The target is the head-tail adaptor protein from Sphingomonas, possibly a single domain of it.

Target sequence: MSAEFAGALTQRVAILRRSADRDDLGGAAGDWSVVAGAWAALEPITAAAWGEGDLPTATPRWRAVLRVGADVAPGDRLQWRLLLLTVRTVGTDPAWPDRIALTLEEDR

Starting nanobody, numbered sequentially along the chain: QVQLVESGGGLVQAGGSLRLACIASGRTLSIKASAWFRQAPGKEREFVAAIHTEFGLPYYGESVKGRFTISRDNAKNTVYLQMNRLKPEDTAVYFCAASRGTGKLLEDPQDYDFWGQGTQVTVSS

Folding the sequences together gives this model.
Amino acid sequence: MSAEFAGALTQRVAILRRSADRDDLGGAAGDWSVVAGAWAALEPITAAAWGEGDLPTATPRWRAVLRVGADVAPGDRLQWRLLLLTVRTVGTDPAWPDRIALTLEEDR
Amino acid sequence: QVQLVESGGGLVQAGGSLRLACIASGRTLSIKASAWFRQAPGKEREFVAAIHTEFGLPYYGESVKGRFTISRDNAKNTVYLQMNRLKPEDTAVYFCAASRGTGKLLEDPQDYDFWGQGTQVTVSS
């Protein structure tokens, strides 16, 4: 990983994943737990810049970049500051093998 | 099953500091997130800060960011709120809260399962 890329990962996020199993207290499937902390770069995706007809304007979207190998999957949530962001896609670009890119939607 | 008790409130002059503590007892291993809220007379309860039990990740309301620090001592089952550069606008009853889950809105009081009785903080000019 280049030093320039590592220095751009300035935002701390918690990666949350929903459990498939019930816990000991009889909790419903889908309880969330923090599975990792990670450093990320985040930027918003504006509706005007990306075509408003593709998404409702009330559903803000974000792009995030993390190190390759980060433990994150579609359906996970990122807690970033006070925002809760659902991971929609996780992708790689062969030109940039040291990183992964996420698209995220704000919850509620 | 979880009891929360706040302490450390009091009267302080503007620019001063206070440290609040929230001691948990009972089934404390069930706590996944802890928070501080505050309520001034005639106002709605306002989110101040939260911390995840796992990894100790902190979160702050905009009005207190840079002045307040939330932390957790797992050995003592205690969550602290260090309040610096206090302003008269910080005057409120401060409540400790805890949740059995994460993945909820940290700012929403309805997402917290357990609450303390509150401690008064008064900041005089």

All structures and binding effects described here are predicted by computation, with no input from experimental measurement.

## Candidate 1: H52F

The swap H52F, in the binder's CDR2, weakens the modelled interaction. It replaces a polar imidazole with a nonpolar phenyl ring. Neither this candidate nor the starting design has a dependable placement on the target, so contacts cannot explain the difference. The start remains the running best.

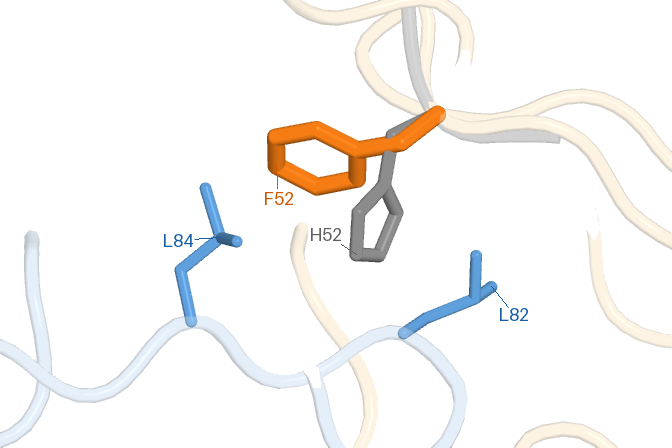
H52F near target Leu82 and Leu84, with the old binder laid onto the new pose, the old side chain gray, the new one orange and the target's residues blue. Each close-up shows one of several predicted models, with close polar atoms joined by dashes; the discussion ignores those that don't recur across predictions.

## Candidate 2: Y59N

With Y59N, also in CDR2, predicted binding is weaker than for the start. Asparagine can still form hydrogen bonds but lacks tyrosine's broad aromatic face. The binding geometry remains uncertain, and the swap is dropped.

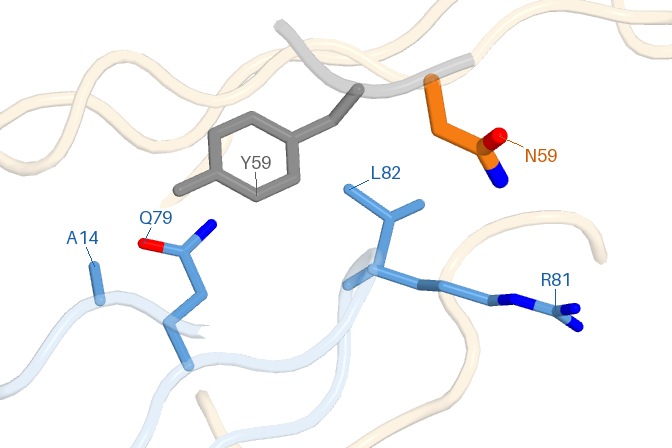
Y59N with target Ala14, Gln79, Arg81 and Leu82.

## Candidate 3: L57G

L57G is predicted to be harmful. Glycine removes a hydrophobic side chain from CDR2 and loosens the backbone. Either change could matter, but there is no reliable model of the complex to tell them apart. Leu57 stays.

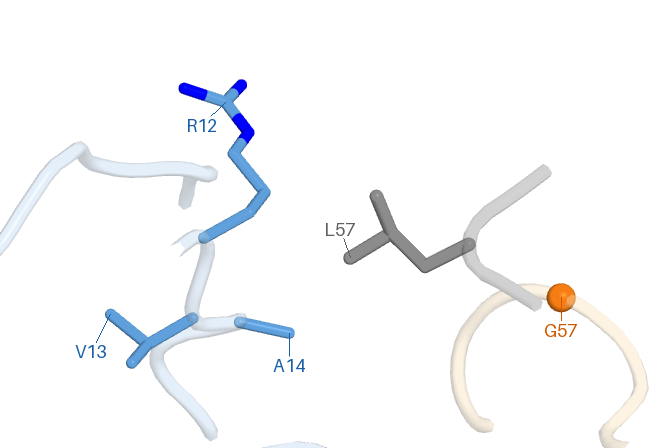
L57G beside target Arg12, Val13 and Ala14.

## Candidate 4: Y59P and G103R

Combining Y59P with G103R makes the modelled interaction weaker. Proline constrains the CDR2 backbone, while arginine puts a long, charged side chain into CDR3. The placement is still unresolved, and neither swap can be blamed individually. Both are discarded.

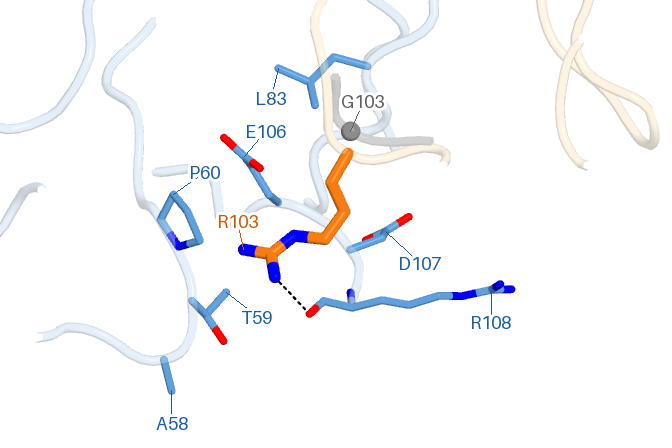
G103R, with the old binder laid onto the new pose, near target Ala58, Thr59, Pro60, Leu83, Glu106, Asp107 and Arg108.

## Candidate 5: Y59V

Y59V gives weaker predicted binding, again without a trustworthy pose. Neither a small polar residue nor a small hydrophobic one has matched Tyr59, which suggests that its size or its ring is useful. The starting design is still the running best.

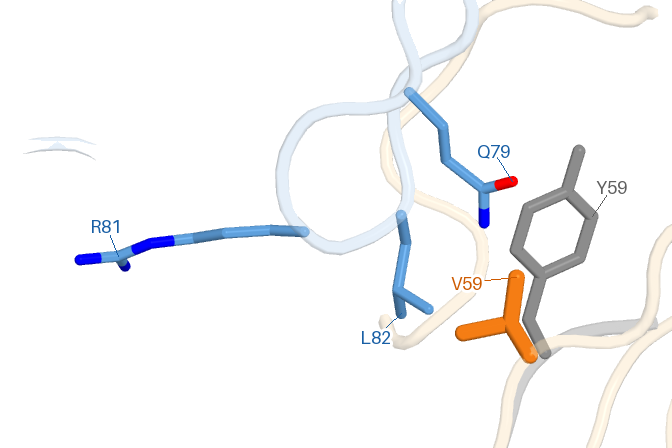
Y59V with target Gln79, Arg81 and Leu82.

## Candidate 6: G101N

G101N, in CDR3, strengthens the modelled interaction, and the binder now takes up a credible position on the target. Asn101 rests against the target's loop residue Asp31 and hydrogen-bonds to it, as well as to the backbone of target Trp32.

An amide can both donate and accept hydrogen bonds, which suits this polar spot where a loop joins a strand. Replacing glycine may also steady CDR3. This candidate becomes the running best.

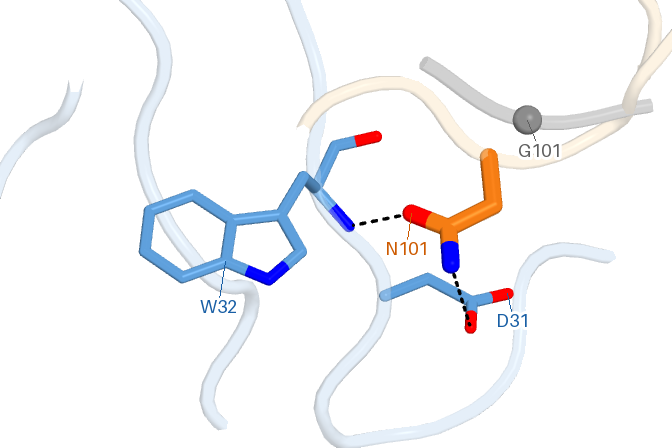
G101N beside target Asp31 and Trp32.

## Candidate 7: T102V

The neighbouring CDR3 swap, T102V, is predicted to be helpful. Thr102 hydrogen-bonds to the backbone of target Trp32 and Ser33, and its own backbone also pairs with that of Trp32. Val102 gives up these bonds and instead nestles against target Leu16, Trp32 and Ser33. Elsewhere, binder Lys32 gains a hydrogen bond to target Ser33, and binder Leu106 comes to rest on target Leu82.

Valine has nearly the shape of threonine, with a methyl in place of the hydroxyl. The likely lesson is that nonpolar surface beside a leucine and a tryptophan is worth more than the lost bonds. The swap is carried forward.

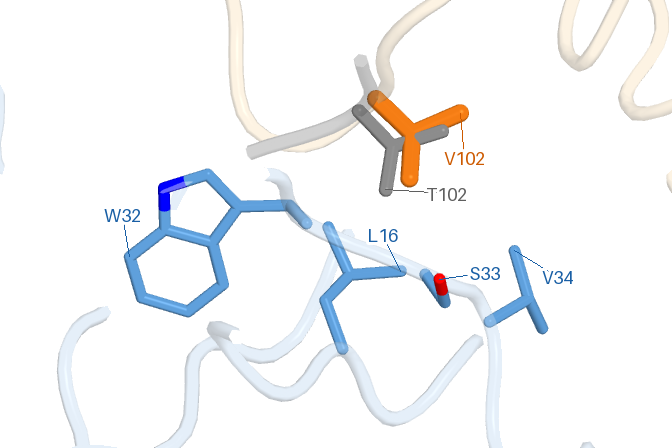
T102V among target Leu16, Trp32, Ser33 and Val34.

## Candidate 8: F55Y

F55Y leaves predicted binding essentially unchanged. In CDR2, Phe55 lies along the target strand at Val34, Val35 and Ala36. Tyrosine keeps these contacts and adds a hydrogen bond to the backbone of Val35.

The shared ring probably does the work, since a hydroxyl that bonds to the target must give up comparable bonds to water. The running best keeps Phe55.

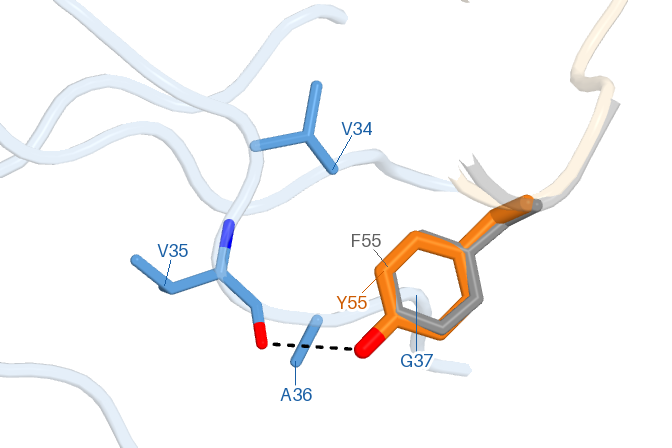
F55Y along target Val34, Val35, Ala36 and Gly37.

## Candidate 9: G103I

With G103I, the modelled interaction gets much weaker. Gly103 in CDR3 uses its backbone to hydrogen-bond with target Arg77. With isoleucine there, the binder no longer has a convincing placement at all.

Glycine may allow a close approach, or a backbone turn, that a bulky residue cannot manage. That would also fit the earlier candidate containing G103R, although its second swap clouds the comparison. Gly103 is retained.

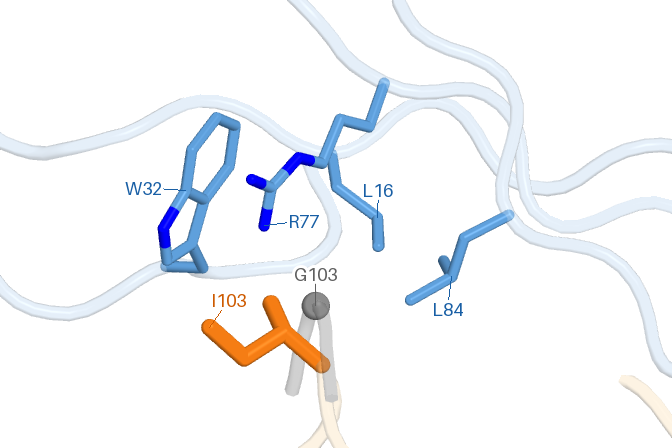
G103I with target Leu16, Trp32, Arg77 and Leu84.

## Candidate 10: H52F and D111N

When H52F and D111N are made together, predicted binding is stronger. His52 touches target Val34 and Gln79, and Phe52 keeps both while also reaching Ala14. Position 111 in CDR3 loses a negative charge but has no lasting contact with the target before or after. Binder Asn101, meanwhile, stops resting against target Asp31.

A phenyl ring plausibly suits the small hydrophobic patch formed by Ala14 and Val34. However, H52F alone was predicted to be harmful in the starting design, and D111N is never tested alone. The gain could come from the improved CDR3 giving Phe52 a new context, from Asn111, or from both. The pair enters the running best.

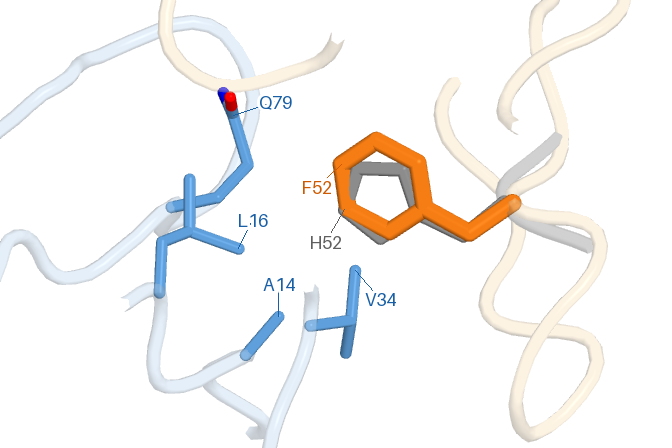
H52F facing target Ala14, Leu16, Val34 and Gln79.

## Candidate 11: L106V

Shortening a CDR3 side chain with L106V weakens the modelled interaction. Leu106 sits snugly against target Gln79 and Leu82, whereas valine only grazes them. Binder Glu107 also loses its contact with Leu82.

Both residues are hydrophobic, so reach is the probable difference: leucine's extra carbon carries its branched tip out to the target. Leu106 stays.

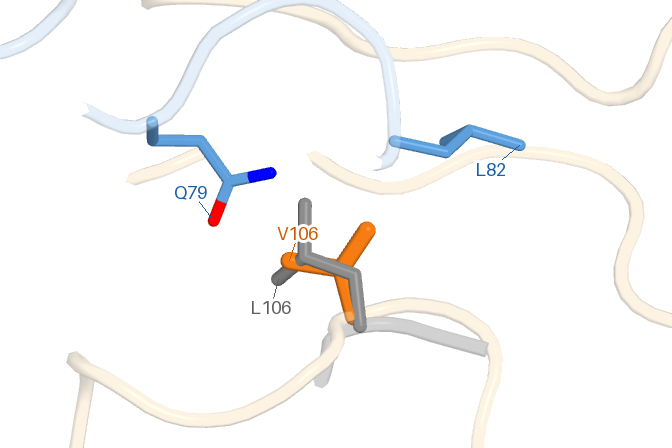
L106V opposite target Gln79 and Leu82.

## Candidate 12: L57Y

L57Y is predicted to be harmless, though it brings no gain. Leu57 contacts target Arg12 and Ala14, while tyrosine keeps only Arg12. Nearby, binder Phe55 moves off target Val35 and Ala36 and onto Arg12, Val13 and Ala14. Binder Val102 loses touch with target Val34.

The larger ring seems to redistribute the packing, with gains and losses roughly cancelling. The running best is unchanged.

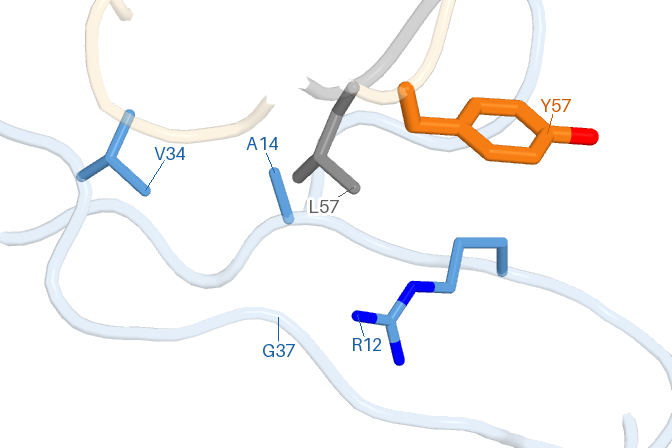
L57Y with target Arg12, Ala14, Val34 and Gly37.

## Candidate 13: E107H

Predicted binding holds about level with E107H. Both Glu107 and its replacement in CDR3 lean on target Leu82. A leucine side chain offers no partner for a charge, so this contact presumably depends on surface that either residue can supply. The swap is not adopted.

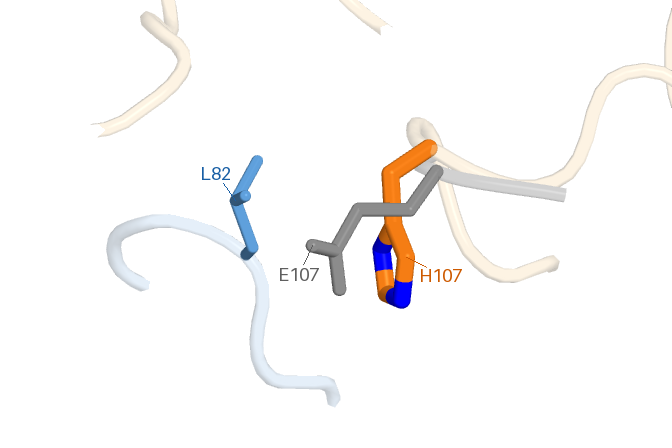
E107H next to target Leu82.

## Candidate 14: K32R

K32R, in CDR1, is predicted to be harmful. Binder Lys32 hydrogen-bonds to target Ser33 and to the backbone of target Trp32. Arginine still touches Ser33 but trades these bonds for a salt bridge with target Asp23, while binder Asn101 regains its packing against target Asp31.

The charge is conserved, but the geometry differs. Lysine's compact amino group apparently fits the strand better than a broad guanidinium, and a salt bridge, if exposed to water, may repay little. Lys32 is kept.

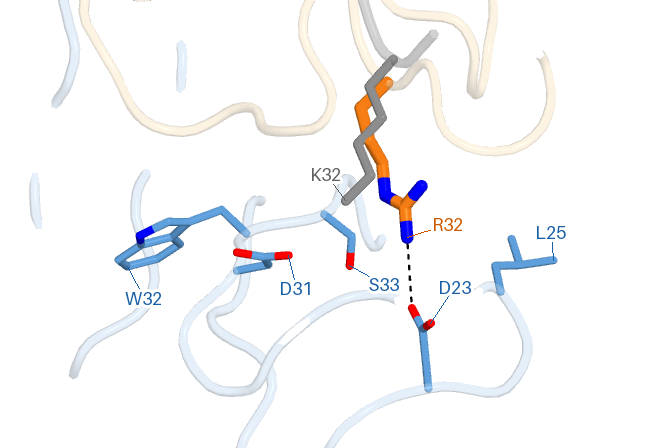
K32R near target Asp23, Leu25, Asp31, Trp32 and Ser33.

## Candidate 15: L57I

The modelled interaction gets stronger with L57I. Isoleucine touches the same target residues as leucine, Arg12 and Ala14, so the contacts alone do not explain the gain.

Branching closer to the backbone may improve the fit or stiffen CDR2. That reading agrees with the weaker prediction for flexible glycine and the lack of benefit from bulky tyrosine. Ile57 joins the running best.

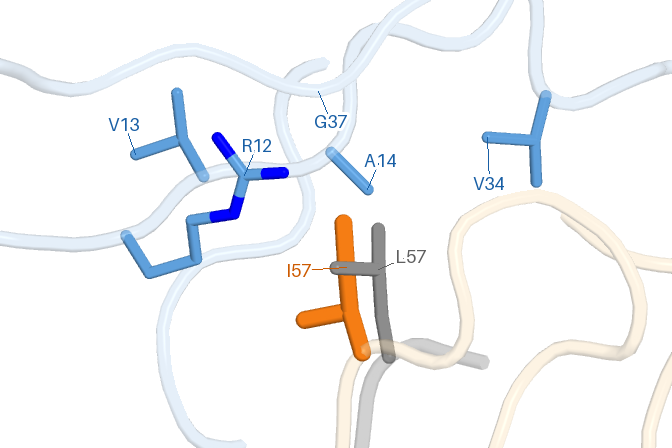
L57I with target Arg12, Val13, Ala14, Val34 and Gly37.

## Candidate 16: F52R and E107D

Together, F52R and E107D make predicted binding far weaker. In the running best, Phe52 covers target Ala14, Val34 and Gln79, and Glu107 touches target Leu82. After the swaps, the complex has no dependable arrangement.

Arginine brings a charge to a largely nonpolar patch, and aspartate has less reach than glutamate. The tolerance for histidine at 107 makes Arg52 the likelier cause, but the effects are not separated. Neither swap is kept.

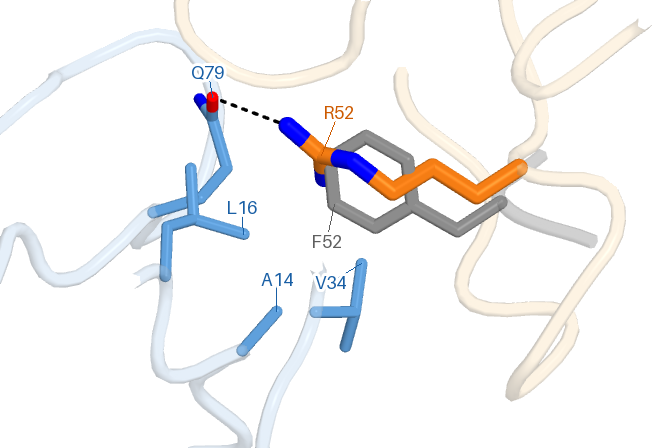
F52R with target Ala14, Leu16, Val34 and Gln79.

## Candidate 17: L105M

L105M has no appreciable effect on the modelled interaction. Leu105 in CDR3 only brushes target Leu84, and the more flexible methionine lightly touches both Leu82 and Leu84. Neither settles firmly against the target, which probably explains the even result. Leu105 remains.

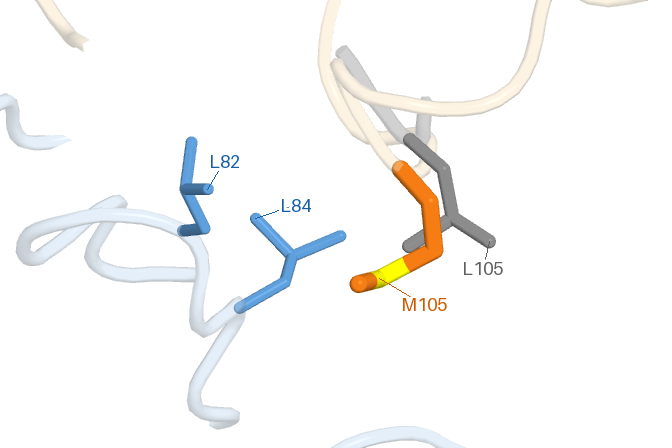
L105M near target Leu82 and Leu84.

## The overall best design

Candidate 15 is the best design, carrying H52F, L57I, G101N, T102V and D111N. Its predicted binding is far stronger than that of the start, and its interface is modelled with confidence.

Final sequence: QVQLVESGGGLVQAGGSLRLACIASGRTLSIKASAWFRQAPGKEREFVAAIFTEFGIPYYGESVKGRFTISRDNAKNTVYLQMNRLKPEDTAVYFCAASRNVGKLLEDPQNYDFWGQGTQVTVSS

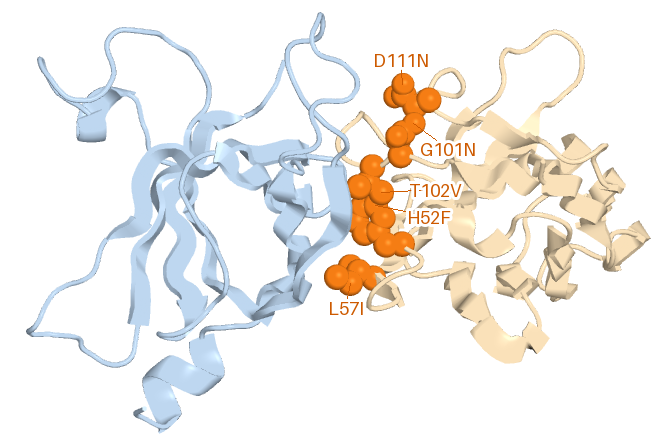
The final complex, with the target pale blue, the binder pale orange and the side chains that differ from the start as orange spheres.

## What this target wants from a binder

The predictions favor close, mostly nonpolar packing across the target's strands. In CDR2, that means phenylalanine at 52 over target Ala14, Val34 and Gln79, an aromatic ring at 55 along Val34 to Ala36, and isoleucine at 57 against Arg12 and Ala14. Binder Glu54 also touches Val34, and Tyr59 lies against Gln79 and Arg81.

In CDR3, they favor valine at 102 against target Leu16 and Trp32 to Val34, and a side chain with leucine's reach at 106 against Gln79 and Leu82. Binder Glu107 and framework Phe47 add to the cover on Leu82. Positions 105 and 107 each tolerate the single swap tried there alone.

The favored polar contacts are precise ones: binder Lys32 bonds to target Trp32 and Ser33, and the Gly103 backbone bonds to target Arg77. Asn101 helps the predicted pose emerge, although it is not among the final design's steady contacts, and the contribution of Asn111 is unresolved. Framework Lys65 sits near the like-charged target Arg81, a possible repulsion that remains untested.

The predictions argue against bulk at 103, smaller side chains at 57, 59 or 106, arginine at 32 and, less certainly, arginine at 52. On this surface, they favor a well-fitted side chain over simply adding a hydrogen bond or salt bridge.